Engineer: The target is a phospholipase D-like domain-containing protein from Parachlamydia acanthamoebae, possibly just one domain: MIELIDDAKSSIKVAMNVWSYKDISRALVRAKQRGVDVQIITIQSNKLQEAIAILTSGGIPIKWSESHYKWMLVDDYTFVNGSPN

The starting binder is an antibody Fv: VH: DVQLQESGPSLVKPSQTLSLTCSVTGDSLSIYAVSWIRKFPGNRLEYMGYVAGKDRADYNPSLKSRISITRDTSKNQYYLDLNSVTTEDTATYYCANVGLEYWGQGTLVTVSA VL: DIVLTQSPATLSVTPGNSVSLSCRASQSLYLSLHWYQQKSHESPRLLIKAASFRDSGIPSRFSGSGSGTDFTLSINSVETEDFGMYFCQQVHEDLYTFGGGTKLEIK

Co-folded model of the target and the binder:
């Protein structure tokens, strides 16, 4: 997943409810700095506070969802899906 | 370890273009995207916009018609151009990384006839 | 547009006492609220990320709490170096905004 994020050229849209891994959040911040359009939808969970801190202090806004999504879309083409979505 | 520093004129006449430079030095491997923020008299902060890789820029909608933020990666410098200034653009101007974690010291720009 | 409303505008305190500063958002931010300190003649300094996560090197007397629309910055046992301006900040749908600030001054 990190390699796919680091290879992104124009956009990353992420809807995930499991953000416990700091390295994914840091990879998304690097993408933002490269000029990639990073959009994030996730659930409200205090287990995600560190990921939220990394993302938002890295300038990535977060949209909050009541539904549990698991997907990522890179450059409008590469789709990664987790079940159930 | 990372340092940002603003430079440019301290006095600009109304209707002219305000042009500032942000120079980035130090351990800045993760900093190639820079934001500009200004602080008005009376302590109001306003985010102006940023420029990132591939020269992608995004601007505060209130400024979009007269702002340009650009970069020169060979010099590790980032530029703010604000056109058609008025006395209401008098402020201290800061550059920062895109997440607003590291800030320059700021430069006061006065717009006066 | 998300509006951040800080109160009080000015807070006078004797060193050694504790204070709480309020930031209220016009829409829910969940935890995406940050706190900055700005002393006279200095640039802003990041204190608290994501409502309550202290930035590296920030003294433990600073703490943040809240979620949704109501956030608090607490300073336990204020020190003389703590006087200055405090701002909350958010980013939502690429719209970055700051609160109007609270001035913390010596009583």
């Amino acid at each position: 997943m990190i390699e796919l994020i680091d290879d992104a050229k124009s956009s990353i849209k992420v809807a995930m409810n499991v953000w416990s891994y700091k390295d994914i959040s840091r990879a998304l911040v690097r993408a933002k700095q490269r000029g990639v359009d990073v959009q994030i939808i996730t659930i409200q969970s205090n287990k995600l506070q560190e990921a939220i801190a990394i993302l938002t202090s890295g300038g990535i806004p977060i949209k909050w969802s009541e539904s549990h999504y698991k997907w990522m879309l890179v450059d409008d083409y590469t789709f990664v899906n987790g079940s159930p979505n | 370890d990372v340092q940002l520093q603003e430079s440019g004129p301290s006095l600009v006449k109304p209707s002219q273009t305000l042009s500032l430079t942000c120079s980035v030095t130090g351990d800045s491997l993760s900093i190639y995207a820079v934001s500009w923020i200004r602080k008005f008299p009376g302590n109001r902060l306003e985010y102006m916009g940023y420029v990132a890789g591939k020269d992608r820029a995004d601007y505060n909608p209130s400024l979009k018609s007269r702002i340009s933020i650009t970069r020169d990666t060979s010099k590790n410098q980032y530029y703010l151009d604000l056109n058609s200034v008025t006395t209401e653009d008098t402020a201290t101007y800061y550059c920062a990384n895109v997440g607003l974690e590291y800030w320059g010291q700021g430069t006061l720009v006065t717009v006066s006839a | 547009d998300i509006v951040l409303t800080q109160s009080p505008a000015t807070l006078s305190v004797t060193p050694g006492n504790s204070v709480s500063l309020s930031c209220r958002a016009s829409q829910s931010l969940y935890l995406s609220l940050h706190w900055y300190q700005q002393k006279s003649h200095e640039s802003p300094r990041l204190l608290i990320k994501a409502a309550s996560f202290r930035d590296s090197g920030i003294p433990s007397r600073f703490s943040g709490s809240g979620s949704g629309t109501d956030f608090t910055l607490s300073i336990n046992s204020v020190e003389t170096e703590d006087f200055g301006m405090y701002f909350c900040q958010q980013v939502h749908e690429d719209l970055y905004t700051f609160g109007g600030g609270t001035k913390l001054e010596i009583k």

Numbering runs sequentially along each chain. H: and L: mark the binder's heavy and light chains, and unprefixed residues are the target's. How does it sit?

Analyst: The heavy chain meets the helix bearing Lys32 and Gln33, with H:Arg56 forming a salt bridge to Asp37. The light chain covers the helix from Gln49 to Ser57 and reaches Trp64 on a strand. Every structure and binding verdict here comes from computation, not experiment.

Engineer: Framework residue L:Lys49 rests against Ser57. Does L:p.Lys49His do anything to binding?

Analyst: Yes, it greatly weakens predicted binding, and no reliable pose emerges. Histidine may lack the reach or charge that lysine supplies.

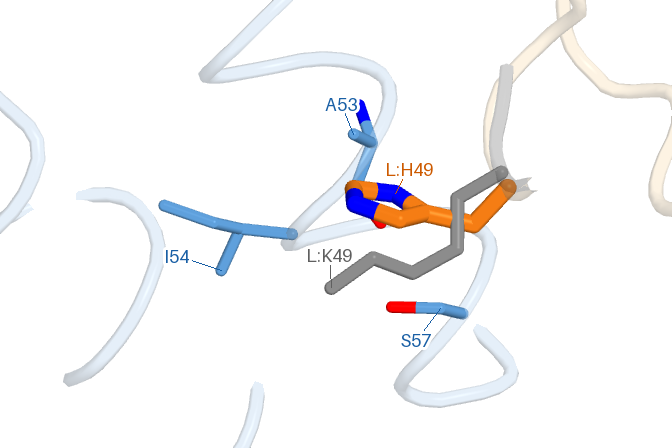
L:p.Lys49His overlaid on the template's pose near Ala53 and Ser57, with the old side chain gray, the new orange and target residues blue. Here and below, any dashes link polar atoms that lie close in one sampled model; a bond that most other predictions lack is treated as absent in the text.

Engineer: H:Gly53 makes a backbone hydrogen bond with Gln33, and L:Val91 touches Pro61. Do H:p.Gly53Leu and L:p.Val91Ala make a better binder?

Analyst: No, a worse one in the prediction. The pose is uncertain, so I can't separate added bulk at one site from lost packing at the other.

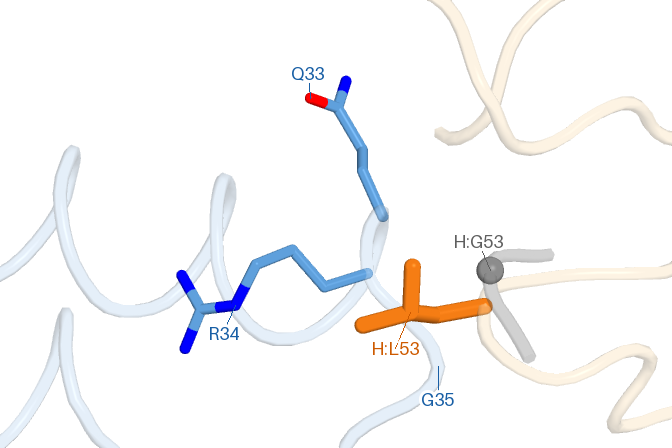
H:p.Gly53Leu overlaid on the template's pose near Gln33, Arg34 and Gly35.

Engineer: H:Tyr32 lies against Gln33. Does H:p.Tyr32Asp improve complementarity?

Analyst: No, predicted binding is essentially unchanged. Aspartate still touches Gln33, suggesting that this contact needs no ring.

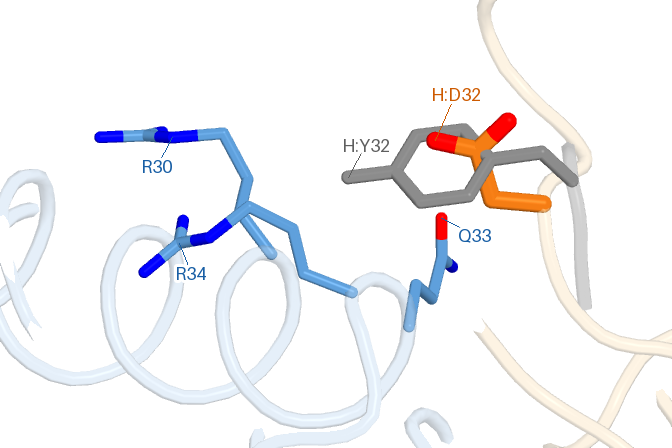
H:p.Tyr32Asp beside Arg30, Gln33 and Arg34.

Engineer: H:Tyr50 contacts Lys32. L:Tyr30 packs against Gln44, Ser45, Ile52 and Trp64, and hydrogen-bonds to the Ser45 and Asn46 backbone. Do H:p.Tyr50Pro and L:p.Tyr30His affect binding?

Analyst: Not really, they're predicted to be neutral. Proline makes no lasting contact and CDR-H2 loses hydrogen bonds, but histidine bonds to Gln44 and stays against Trp64. L:Leu31 also gains contact with both, perhaps compensating.

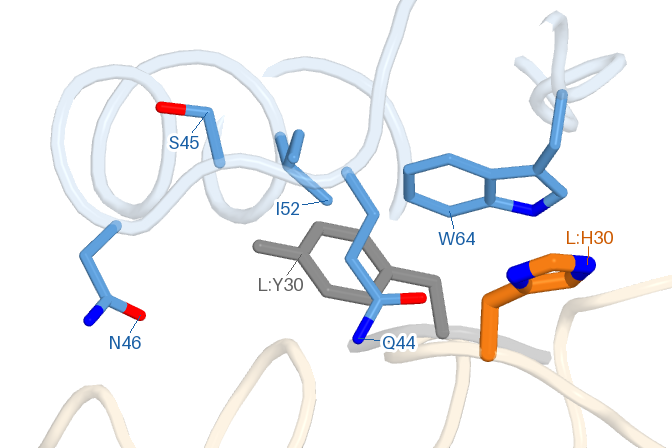
L:p.Tyr30His among Gln44, Ser45, Ile52 and Trp64.

Engineer: H:Gly99, in CDR-H3, only grazes Ser57, Gly58 and Gly59. Does H:p.Gly99Met make a better binder?

Analyst: No, the model makes it far worse, with no dependable pose. There is probably too little room for a long side chain where the target's helix ends.

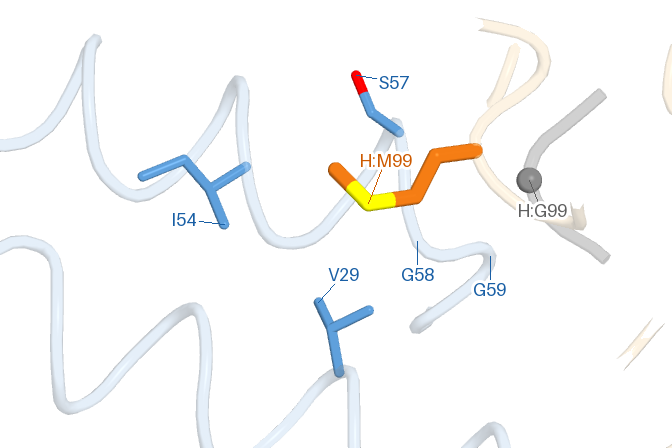
H:p.Gly99Met facing Ser57, Gly58 and Gly59.

Engineer: H:Val98 brushes Lys32, Gln33, Gly58 and Gly59, while H:Glu101 brushes Ser57. Do H:p.Val98Ile and H:p.Glu101Trp improve the fit?

Analyst: No, computed binding stays about level. Isoleucine packs against Lys32, and tryptophan meets Ser57 and bonds to its backbone. Light-chain contacts with Ser45 and Pro61 disappear, possibly cancelling the gain.

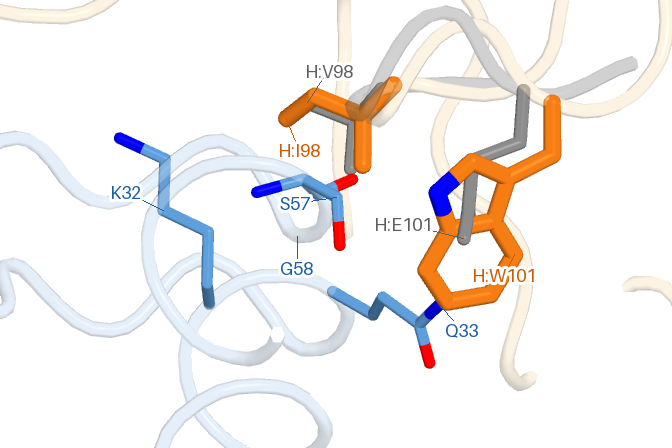
H:p.Val98Ile and H:p.Glu101Trp near Lys32 and Ser57.

Engineer: H:Tyr32 still touches Gln33, and L:Ser32 skims Ile52, Thr56 and Trp64. Do H:p.Tyr32Met and L:p.Ser32Phe change binding?

Analyst: Yes, they weaken it sharply in the prediction, leaving the pose unsettled. Since H:Tyr32 tolerates aspartate, I suspect crowding by the phenylalanine, though neither substitution is isolated.

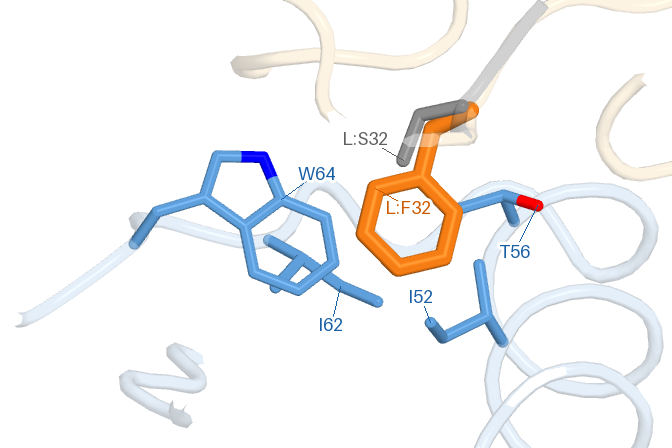
L:p.Ser32Phe overlaid on the template's pose near Ile52, Thr56 and Trp64.

Engineer: Back to L:Tyr30, lying between the Gln44 loop, Ile52 and Trp64. Is the binder better with L:p.Tyr30Asn?

Analyst: No, it's predicted to be worse, and its placement is doubtful. A small amide presumably can't cover this patch as a ring does.

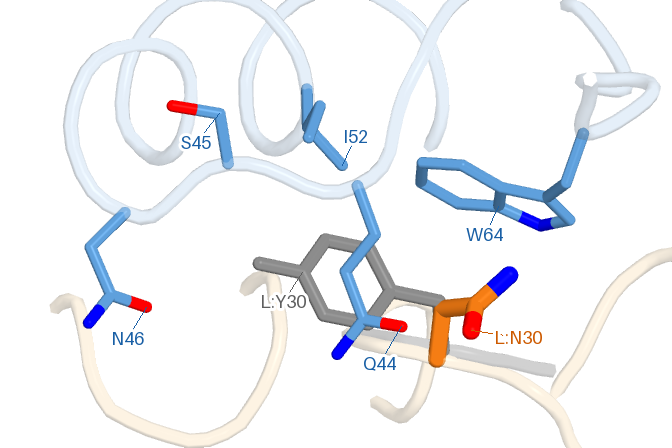
L:p.Tyr30Asn among Gln44, Ser45, Ile52 and Trp64.

Engineer: H:Ala33 scarcely reaches Gln33, and L:Leu29 scarcely reaches Trp64. Do H:p.Ala33Thr and L:p.Leu29Ile improve complementarity?

Analyst: No, modelled binding worsens greatly, without a trustworthy pose. Both add branching next to the backbone, which could distort the loops, but the contacts don't explain it.

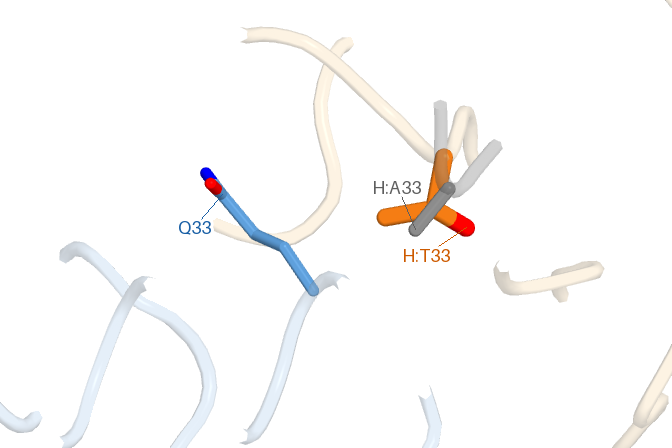
H:p.Ala33Thr next to Gln33.

Engineer: L:Tyr30 has its packing and its bonds to the Ser45 and Asn46 backbone, while L:Tyr96 grazes Gly59. Do L:p.Tyr30Phe and L:p.Tyr96Phe do anything to binding?

Analyst: Yes, they strengthen predicted binding, and this variant becomes the template. L:Phe30 keeps the packing without the hydrogen bonds, and L:Phe96 settles against Gly59. H:Glu101 now packs against Ser57, and L:Val91 against Thr56. Shedding hydroxyls may allow closer seating with less cost in displaced water, but the pair shares the credit.

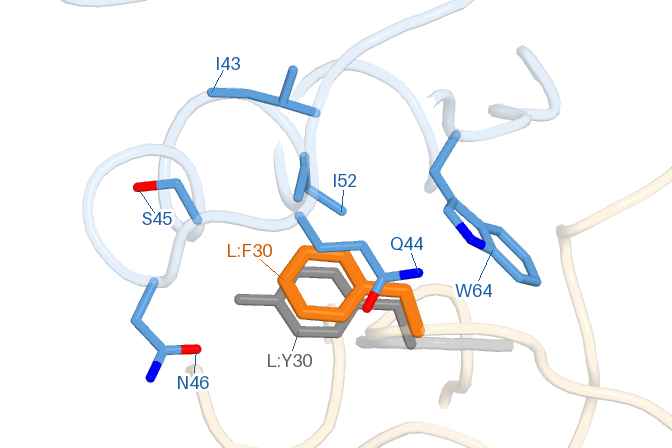
L:p.Tyr30Phe among Gln44, Ser45, Ile52 and Trp64.

Engineer: H:Lys54 hydrogen-bonds to the Lys9 backbone. Does H:p.Lys54Asn make a better binder?

Analyst: Yes, the prediction says so, and it joins the template. Asparagine nestles against Arg34 and Gly35 and bonds to their backbone, although H:Arg56 stops packing against Gly35 and L:His34 loses its bond to Thr56. A short, neutral amide seems to suit exposed backbone between basic residues.

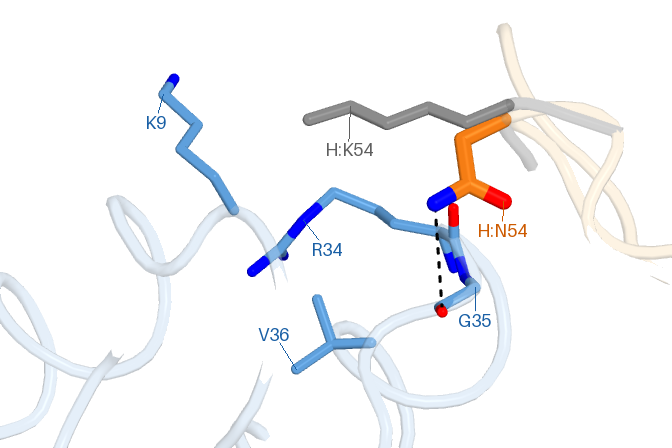
H:p.Lys54Asn near Lys9, Arg34 and Gly35.

Engineer: H:Leu29 has no consistent target contact. Does H:p.Leu29Glu improve the interface?

Analyst: No, expected binding hardly moves. Glutamate doesn't engage the target either, and the light-chain contacts that come and go apparently balance.

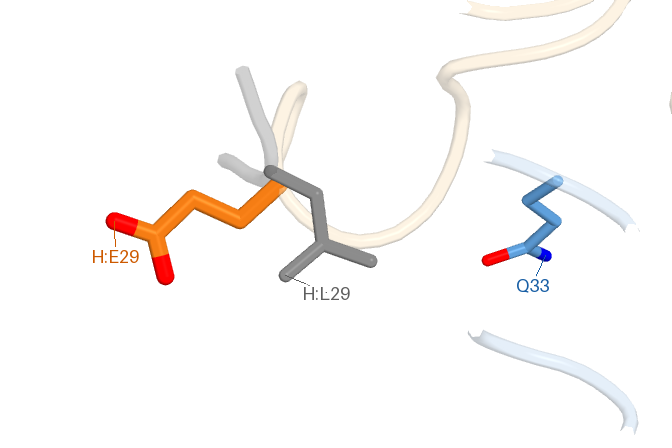
H:p.Leu29Glu with Gln33.

Engineer: H:Gly53 bonds to the Gln33 backbone, and L:Phe30 covers Gln44, Ser45, Ile52 and Trp64. Do H:p.Gly53Phe and L:p.Phe30Tyr affect binding?

Analyst: Yes, predicted binding is much weaker. H:Phe53 keeps the backbone bond and touches Arg34, but L:Tyr30 retains only Trp64. L:Leu31 leaves Ile52, and L:His92 loses the template's hydrogen bond to Trp64. Either substitution might be unseating the light chain.

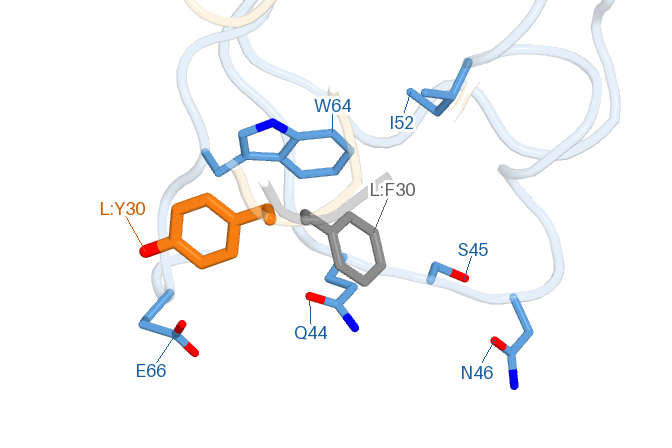
L:p.Phe30Tyr near Gln44, Ile52 and Trp64.

Engineer: With H:Gly99 skimming Ser57 to Gly59 and L:Phe30 on that same patch, do H:p.Gly99Ala and L:p.Phe30Ala make a better binder?

Analyst: No, a far worse one as modelled. H:Ala99 meets Gly58, but its neighbours lose Lys32 and Ser57, and the Asp37 salt bridge breaks. L:Ala30 holds only Gln44 and Trp64. Crowding at one site and a gap at the other could both contribute.

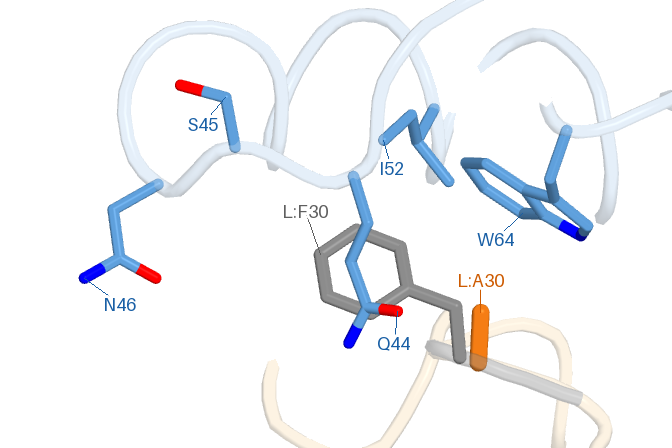
L:p.Phe30Ala among Gln44, Ser45, Ile52 and Trp64.

Engineer: L:Ser52 hydrogen-bonds to Gln49. Does L:p.Ser52Phe improve complementarity?

Analyst: No, predicted binding worsens. The ring hardly touches Gln49 and can't replace the hydroxyl's bond, and the L:Ala50 backbone loses its own bond to Gln49. That glutamine appears to want polar partners.

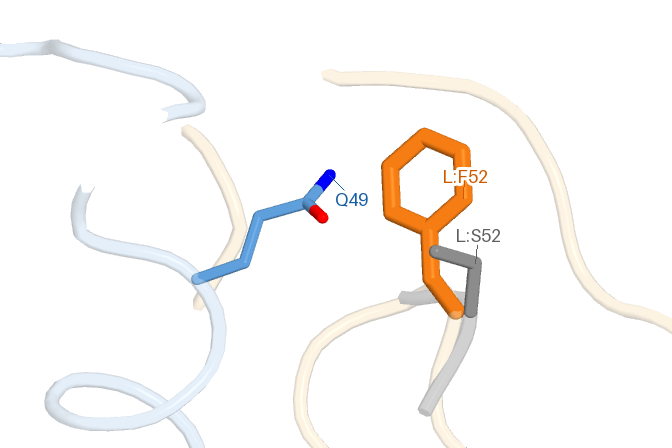
L:p.Ser52Phe beside Gln49.

Engineer: H:Glu101 rests on Ser57, and L:Phe30 spans Gln44, Ser45, Ile52 and Trp64. Do H:p.Glu101Gln and L:p.Phe30Tyr alter binding?

Analyst: Yes, they weaken it in the model. Glutamine keeps Ser57. Tyrosine bonds to the Ser45 backbone but leaves Ile52, and L:His92 again loses Trp64. The hydroxyl may pull the ring out of place, though the lost charge could matter too.

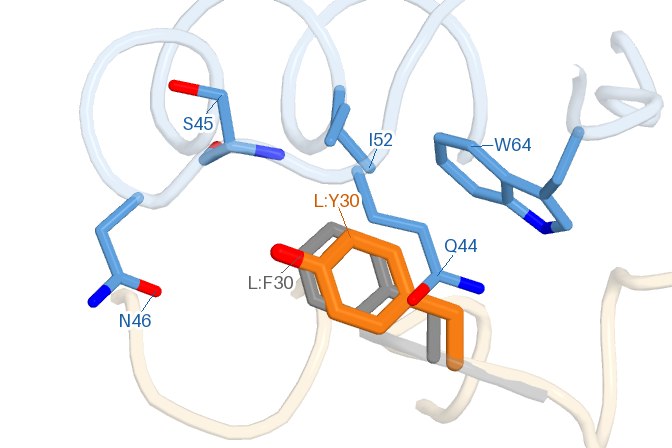
L:p.Phe30Tyr near Ser45, Ile52 and Trp64.

Engineer: L:His92 hydrogen-bonds to Trp64, and L:Glu93 grazes Pro61. Do L:p.His92Gln and L:p.Glu93Ser make a better binder?

Analyst: Yes, a better one by prediction, and both enter the template. Glutamine keeps the Trp64 bond and adds one to the Ile62 backbone, while serine still only grazes Pro61. H:Arg56 loses its salt bridge. An amide that both donates and accepts hydrogen bonds plausibly helps, but its effect isn't isolated.

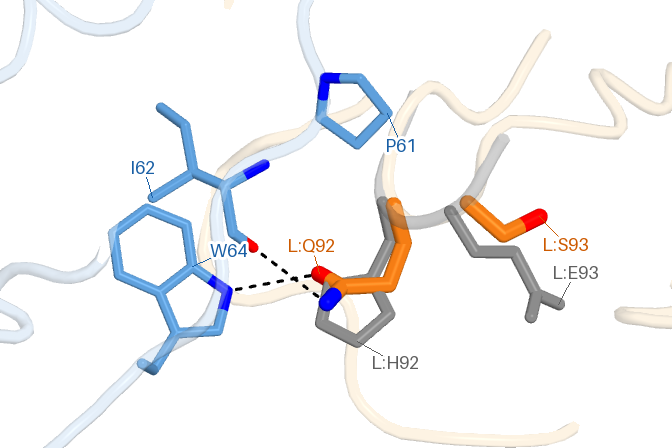
L:p.His92Gln and L:p.Glu93Ser near Pro61, Ile62 and Trp64.

Engineer: L:Leu29 brushes Trp64, and L:Ser32 brushes Ile52, Thr56 and Trp64. Do L:p.Leu29Asn and L:p.Ser32Glu improve the fit?

Analyst: No, computed binding falls steeply. Asparagine remains marginal and glutamate presses against Thr56, while L:Leu31 loses Ile52 and H:Asn54 loosens from Arg34. A larger, charged group may fit poorly here, or the loop may need its leucine.

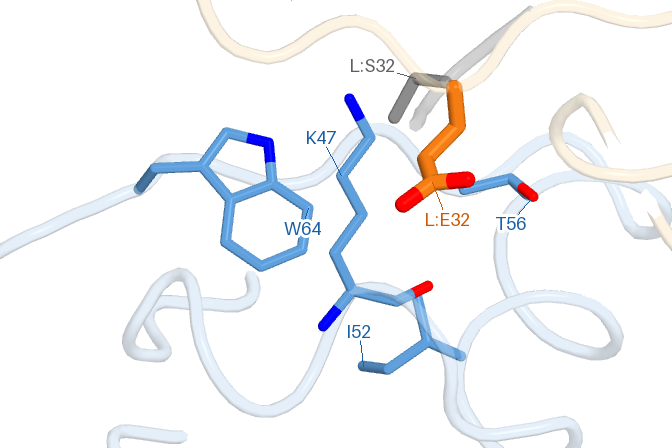
L:p.Ser32Glu near Ile52, Thr56 and Trp64.

Engineer: Which design is best overall?

Analyst: The one carrying H:p.Lys54Asn, L:p.Tyr30Phe, L:p.His92Gln, L:p.Glu93Ser and L:p.Tyr96Phe. It is predicted to bind far better than the start, with a confidently modelled interface: VH: DVQLQESGPSLVKPSQTLSLTCSVTGDSLSIYAVSWIRKFPGNRLEYMGYVAGNDRADYNPSLKSRISITRDTSKNQYYLDLNSVTTEDTATYYCANVGLEYWGQGTLVTVSA VL: DIVLTQSPATLSVTPGNSVSLSCRASQSLFLSLHWYQQKSHESPRLLIKAASFRDSGIPSRFSGSGSGTDFTLSINSVETEDFGMYFCQQVQSDLFTFGGGTKLEIK

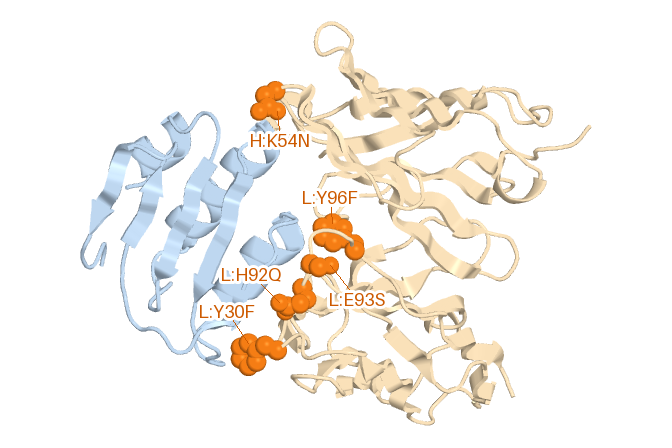
The final complex, with the target pale blue, the binder pale orange and the changed side chains as orange spheres.

Engineer: So what does this target want from a binder?

Analyst: The predictions favor nonpolar packing alongside short-range hydrogen bonds. L:Phe30 covers Ile52 and Trp64, L:Leu31 and L:Phe53 lie along the Gln49 helix, and L:Phe96 meets Gly59. Neutral amides at H:Asn54 and L:Gln92 engage exposed target backbone, while the starting salt bridges appear dispensable. Keep L:Lys49 against Ala53 and Ser57, and the small, polar L:Ser52 beside Gln49.

Avoid a long side chain at H:Gly99 and losing the ring at L:Phe30. Enlarging H:Gly53 or L:Ser32, or replacing L:Leu29, also looks risky, though that evidence comes only from paired substitutions.